The target was ThiS, a small bacterial sulfur carrier protein involved in thiamine biosynthesis. The binding site lay across its beta strands and adjoining loops, where exposed hydrophobic side chains sit among polar and charged groups.

Target sequence: MLKVNGQDHPWHPGLTVALLLKEKNYIFHAIIVRVNDKYVPGEDYDKTAVNQGDDVQAIHLITGG

Starting minibinder, 92 residues: GPVDPGNLLFAFMRSLGNAGVSEPVSPGQQALARRLMRQALREATRPADRRELRRILVHYRDADRAYADRDDRAAGWDRLLSIGIDEVDAAQ

Co-folded model of the target and the binder:
Amino acid sequence: MLKVNGQDHPWHPGLTVALLLKEKNYIFHAIIVRVNDKYVPGEDYDKTAVNQGDDVQAIHLITGG
Amino acid sequence: GPVDPGNLLFAFMRSLGNAGVSEPVSPGQQALARRLMRQALREATRPADRRELRRILVHYRDADRAYADRDDRAAGWDRLLSIGIDEVDAAQ
């Protein structure tokens, strides 16, 4: 299990920031992401692993929440 | 630890998002954006960190603007990100 914006999300092998955002169905023209208090630029989403117990925070500029 | 401009921007956007972003952006939200960016600039004291902070601000404003067929999506955040950019420029 990991946290996404304070909510539990199942972890699985091969999980990246890019795949996590797809699984959450986040539509992303303008999103800013931090994993364990480290900013992840959009170019790194595909190569940034998400691990068991990670805390992922994502802010959508448009959804208002 | 060393300053990460991306984390400073994250904190800026998170604080604004948590306060609520309205259409139109209220004077209180504009004042909050100015205060938060000035706070970030007190941590990002090196010119290189300020350039990176500005680059990331512009990146998100431009990404939002590139979705031009959604007027309501750009309303508050375009303004707030622009205020952030103006504060970085004013600090130079």

At the start, the binder's helix 1 lay against target I32, R34 and I59, helix 3 reached target H29 through I32 and Y39, and helix 4 touched target L61. Every structure and outcome here reflects how a computational model saw the interface, and none was measured in a lab.

## Candidate 1

Mutating N to D at position 7, R to Q at 14, A to V at 44 and Y to H at 60 gave a predicted loss. In the starting binder, N7 hydrogen bonded to the backbone of target D37 and Y39, while Y60 lay against target A30, I31, I32 and L61. Aspartate lacks asparagine's side-chain donor and histidine covers less surface than tyrosine, but with no reliable placement for this candidate, the cause stayed uncertain.

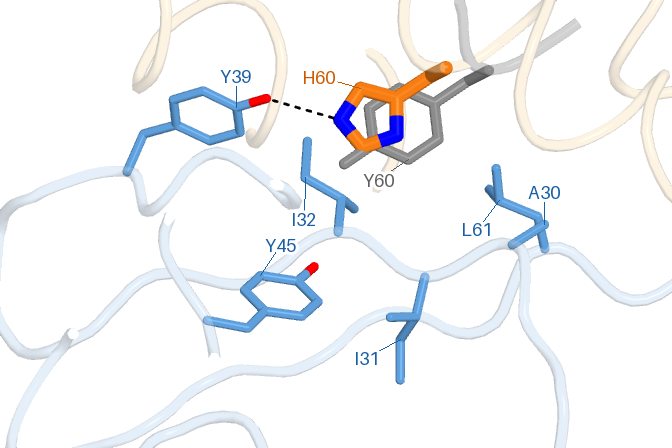
Y to H at position 60 near target I31, I32 and L61, with the old side chain gray, the new one orange and target residues blue. Dashes in these pictures mark polar contacts in a single prediction; some don't hold up in repeat predictions, and the text doesn't count them.

## Candidate 2

Predicted affinity was far lower than the start's with N to H at position 7, R to P at 14, Y to F at 67 and R to L at 73. No dependable binding mode emerged. Proline may have distorted helix 1 where R14 had met target I59, and histidine may not have reproduced the hydrogen bonds of binder N7.

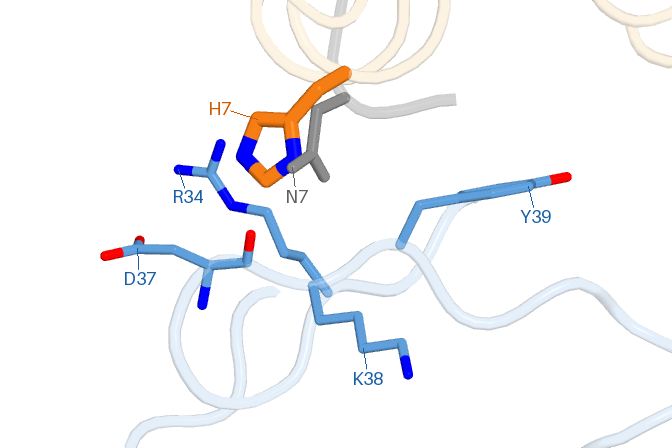
N to H at position 7, overlaid on the earlier pose near target D37 and Y39.

## Candidate 3

G to W at position 6, N to K at 7, A to S at 63 and W to L at 77 were strongly disfavored by the calculation. The binder's placement was uncertain. Its G6 had grazed target I32 and Y39, perhaps leaving no room for tryptophan, and the set also replaced the side chains bonding to target D37 and covering target L61.

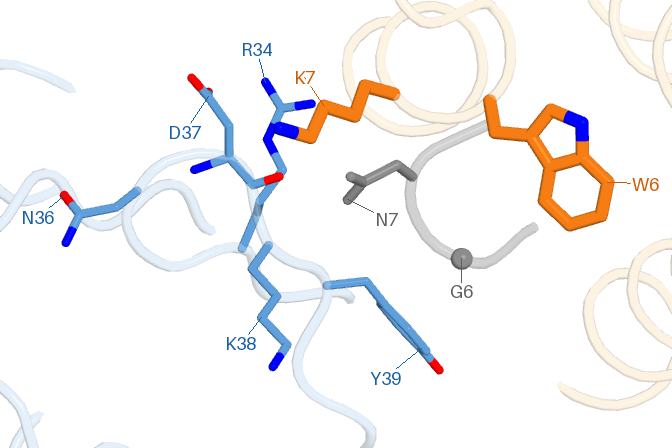
N to K at position 7 and G to W at 6, overlaid on the earlier pose near target D37, K38 and Y39.

## Candidate 4

L to V at position 9 with R to N at 73 produced a predicted gain, replacing the start as the running best. Valine kept leucine's hydrophobic contact with target I32. Position 73 in helix 4, previously without a steady partner, made a backbone hydrogen bond to target T63. Elsewhere, binder N7 switched to target R34, and binder D4 and Y60 gained hydrogen bonds to target Y39. Neither mutation could be credited alone.

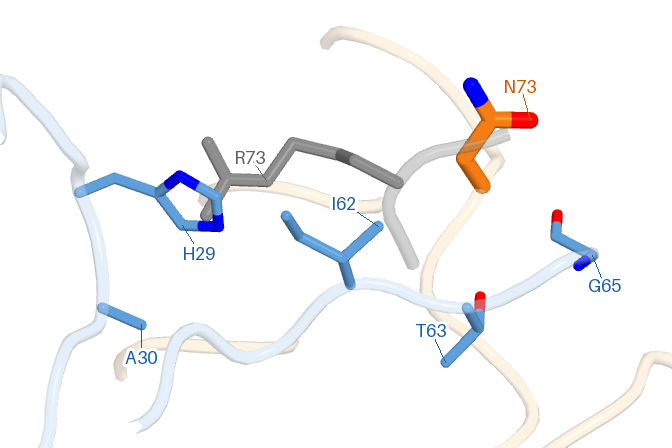
R to N at position 73 near target I62 and T63.

## Candidate 5

With G to D at position 17 and Y to H at 67, predicted affinity was higher, and both mutations were carried forward. D17 gave helix 1 a side chain against target I59, where glycine had made no steady contact. H67 in helix 3 kept target H29 and added A30, while binder N7 returned to its original backbone partners. The broader coverage plausibly helped.

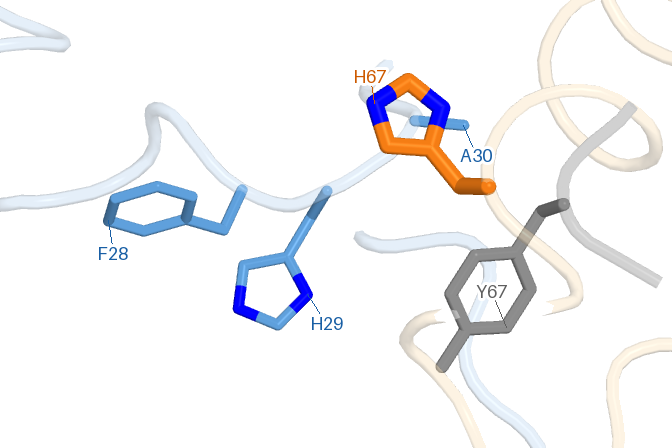
Y to H at position 67 beside target F28, H29 and A30.

## Candidate 6

N to Y at position 7 and F to Y at 10 brought a large predicted loss. In the running best, F10 sat among target I32, V33, R34, Q57 and I59. An added hydroxyl might have been hard to bury there, and a ring at position 7 might have disrupted the backbone bonds. The modelled complex was too uncertain to tell.

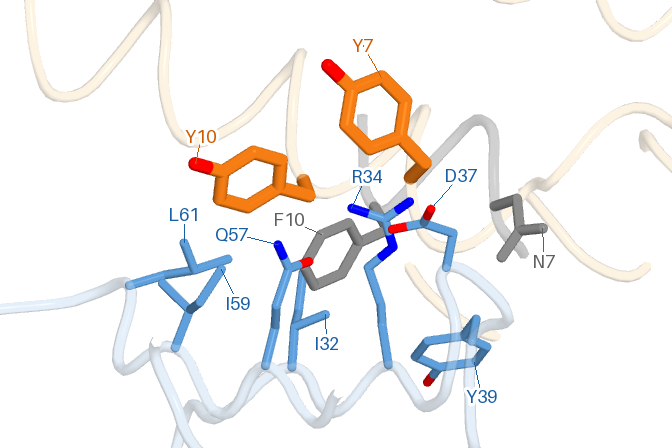
F to Y at position 10 and N to Y at 7 near target I32, R34, Y39 and I59.

## Candidate 7

The pair D to I at position 64 and D to F at 72 was disfavored by the calculation. Isoleucine extended aspartate's contact with target L61 to I62, while position 72 had no steady partner either way. Binder N7 traded its bonds to the target backbone for one to target R34, but that also happened in candidate 4, so the contacts offered no clear explanation.

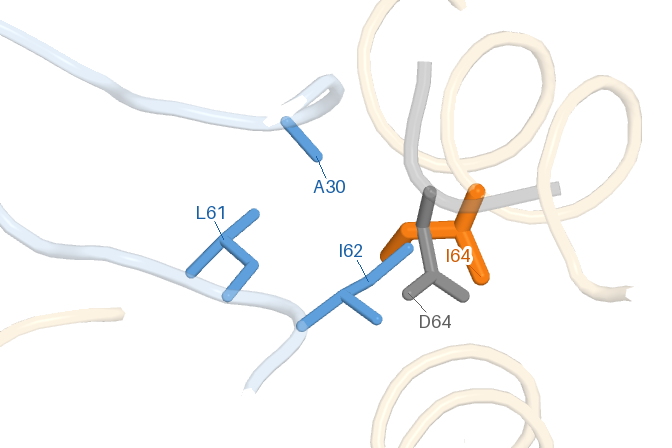
D to I at position 64 beside target L61 and I62.

## Candidate 8

After D to K at position 17 and Y to R at 60, predicted affinity was much lower. The binder shifted, with position 17 moving from target I59 to L61. R60 bonded to the backbone of target H29 and I31 but gave up tyrosine's packing against target I32 and Y39. A flexible, charged side chain probably suited that hydrophobic patch less well than a ring.

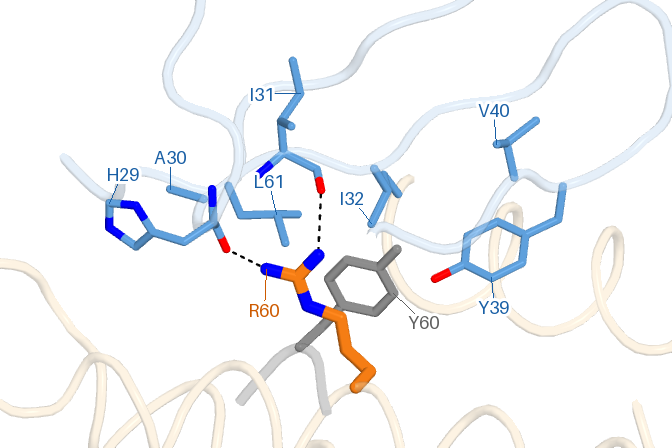
Y to R at position 60 among target H29, I31, I32 and Y39.

## Candidate 9

E to D at position 23 and Y to H at 60 left predicted affinity about the same, so the running best stood. D23, in a binder loop, picked up contact with target T63. Like tyrosine, H60 rested against target I32 and Y39 and hydrogen bonded to the latter. A smaller polar ring apparently sufficed here, a reason not to blame it alone for candidate 1.

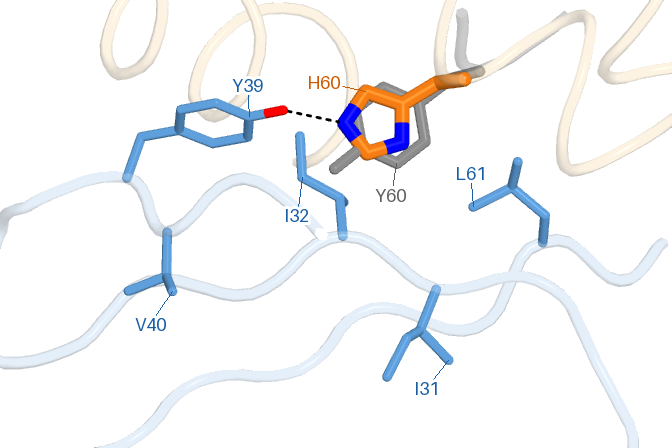
Y to H at position 60 beside target I32 and Y39.

## Candidate 10

R to Q at position 14, I to L at 56, D to A at 64 and N to R at 73 were together favored by the calculation and became the running best. Q14 removed a positive charge near target R34, probably easing repulsion, although a hydrogen bond to target Q57 went too. L56 kept the contact with target Y39, and A64 only brushed target L61, against which aspartate had packed.

Where N73 had skimmed target T63 and G64, R73 bonded to the backbone of target H60 and lay along L61 and I62. Binder H67 and D71 also reached target I62, and binder A74 made a main-chain hydrogen bond with target L61. Arginine 73 had made no steady contact in the starting design, so its role seemed to depend on its surroundings, perhaps including the smaller, uncharged residue at 64.

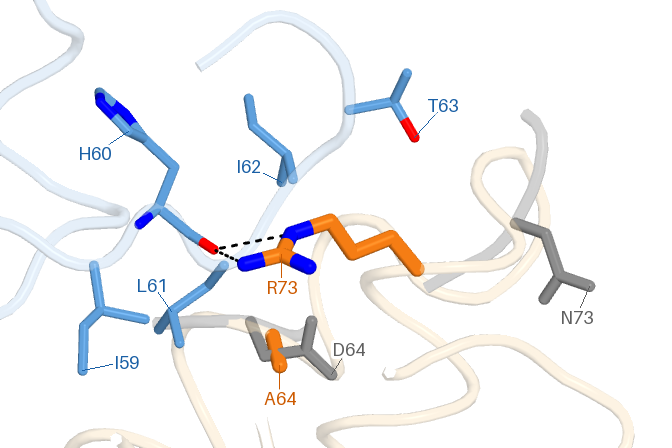
N to R at position 73 and D to A at 64 near target H60, L61 and I62, with the old binder overlaid on the new pose.

## Candidate 11

Combining D to E at position 4, F to M at 10, M to V at 13 and Y to F at 60 led to a large predicted loss. E4 gained a salt bridge with target K38. However, M10 lost target V33 and Q57, V13 exchanged target L61 for I59, and F60 lacked the hydroxyl that had bonded to target Y39. One peripheral charge pair apparently could not offset the disturbed center.

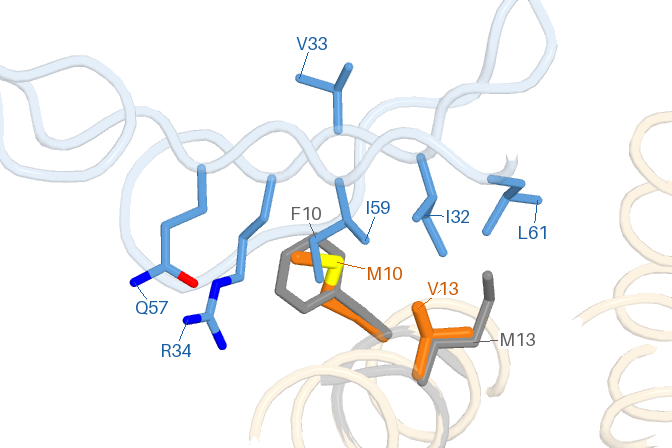
F to M at position 10 and M to V at 13 near target I32, R34, I59 and L61.

## Candidate 12

Predicted affinity was lower with F to L at position 10 and A to S at 74. Leucine retained target I32 and R34 but no longer reached V33, Q57 or I59. Serine kept alanine's main-chain bond to target L61 and added one from its side chain, yet binder M13 and R73 lost their packing there. Leucine likely could not match the breadth of the phenyl ring.

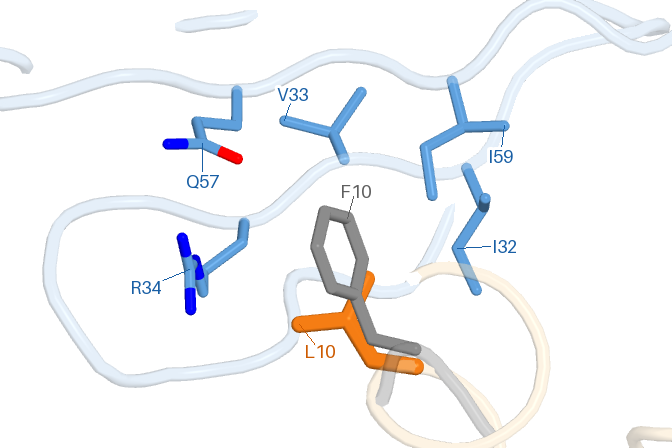
F to L at position 10 among target I32, V33, R34, Q57 and I59.

## Candidate 13

G to L at position 6 plus R to F at 73 was heavily disfavored by the calculation. The binder could not be placed reliably. Phenylalanine cannot supply arginine's hydrogen bond to the backbone of target H60, and leucine may have crowded target Y39, which glycine had only grazed.

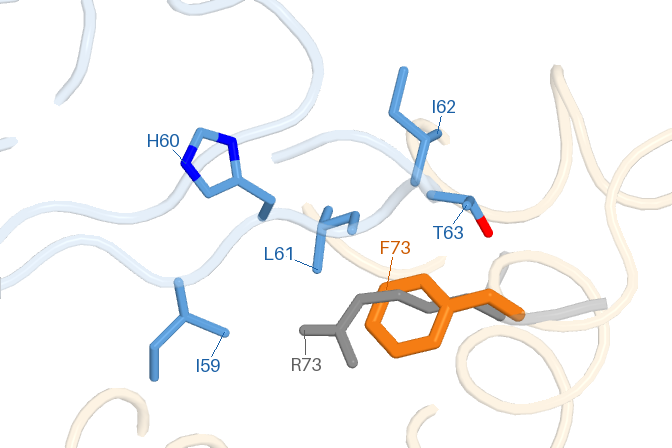
R to F at position 73, overlaid on the earlier pose near target H60, L61 and I62.

## Candidate 14

For F to M at position 10 with D to I at 71, the predicted loss was large. In the running best, loop residue D71 touched target I62 and hydrogen bonded to both the backbone and side chain of target T63. Isoleucine's side chain cannot make those bonds, and methionine removed the central ring. Either could have mattered, but no trustworthy structure showed which.

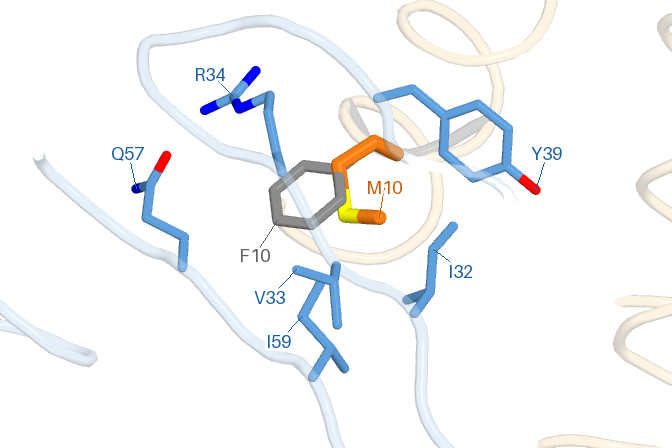
F to M at position 10, overlaid on the earlier pose near target I32, R34 and I59.

## Candidate 15

G to V at position 6, Q to L at 14, D to Q at 71 and R to M at 73 left predicted affinity far lower. The complex was poorly defined. Binder G6 and Q14 had made only light contacts, though bulk at 6 may again have been a problem. Methionine removed the donor to target H60, and glutamine altered the reach and charge facing target T63.

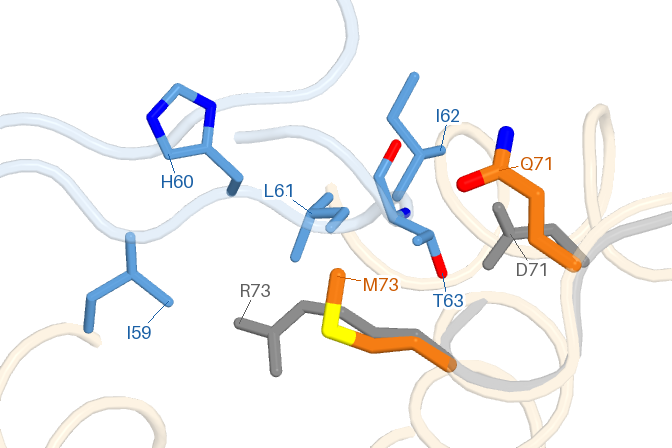
R to M at position 73 and D to Q at 71, overlaid on the earlier pose near target H60 through T63.

## Candidate 16

Changing D to L at position 71 and R to T at 73 resulted in a predicted loss. Leucine still touched target I62 but lost the bonds to T63. Threonine bonded to the backbone of target T63 in place of arginine's contacts with H60, L61 and I62, and binder A74 lost its main-chain bond. This suggested that hydrophobic contact alone was a poor substitute for the polar network.

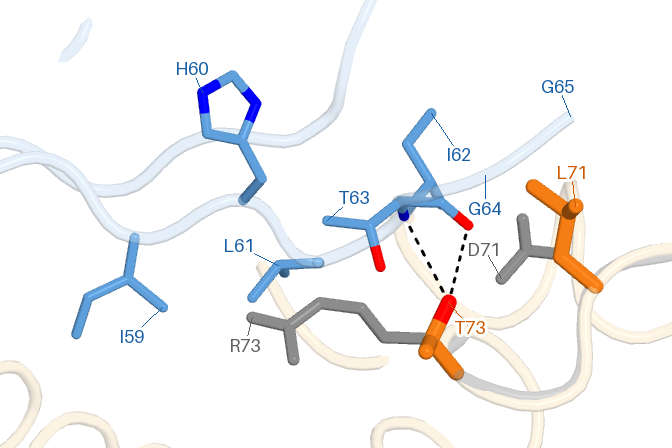
R to T at position 73 and D to L at 71 beside target H60 through T63.

## Candidate 17

F to Q at position 10, D to F at 71, R to F at 73 and W to F at 77 were strongly disfavored by the calculation. No reliable arrangement was found. Plausibly, glutamine matched target I32 and I59 poorly, while the phenylalanines removed hydrogen bonds to target H60 and T63 and offered a smaller ring to target L61.

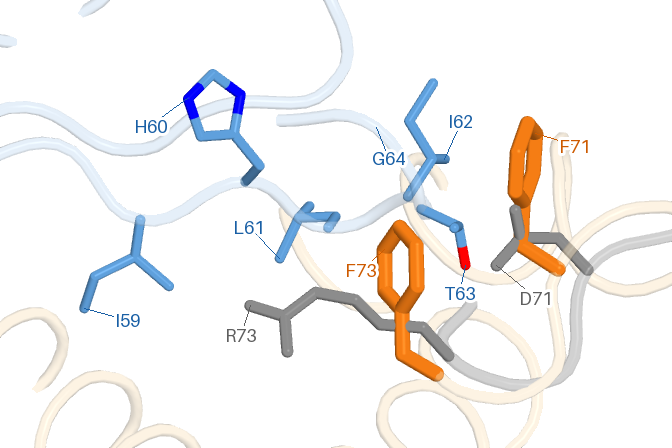
R to F at position 73 and D to F at 71, overlaid on the earlier pose near target H60 through T63.

## The overall best and what the predictions favored

Candidate 10 ranked best, with predicted affinity far higher than the start's and a confidently modelled interface. It carried V9, Q14, D17, L56, A64 and H67, with position 73 back at its original arginine.

Final sequence: GPVDPGNLVFAFMQSLDNAGVSEPVSPGQQALARRLMRQALREATRPADRRELRRLLVHYRDAARAHADRDDRAAGWDRLLSIGIDEVDAAQ

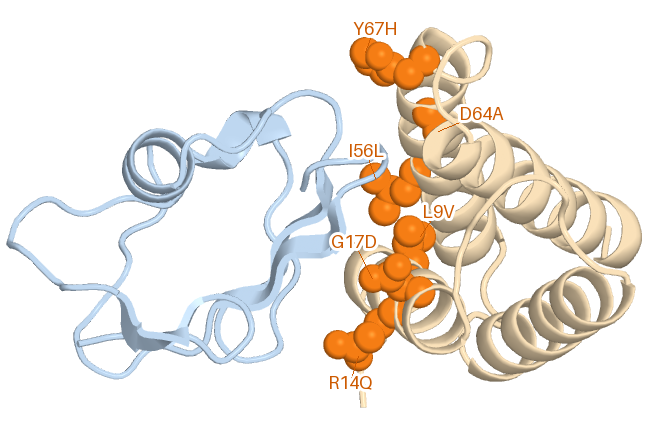
The final complex, with the target pale blue, the binder pale orange and side chains that differ from the start as orange spheres.

The predictions favored a hydrophobic center on the target's strands. Binder F10 spread across target I32, I59 and their neighbors, while binder M13 and W77 covered target L61. Position 60 suited a ring able to hydrogen bond to target Y39, with tyrosine retained and histidine tolerated in one background.

Around that center, they favored polar groups matched to the target's backbone. Binder N7 held target D37 and Y39 on one side, and binder D71, R73 and A74 held target H60 through T63 on the other. The best combination also had a neutral residue at 14, near target R34, and a small one at 64.

The changes to avoid, by these predictions, were replacing N7 or F10, enlarging G6, putting arginine at 60 or proline in helix 1, and making 71 or 73 hydrophobic. Because every candidate combined mutations, each of these preferences remained an inference, firmest where several different replacements pointed the same way.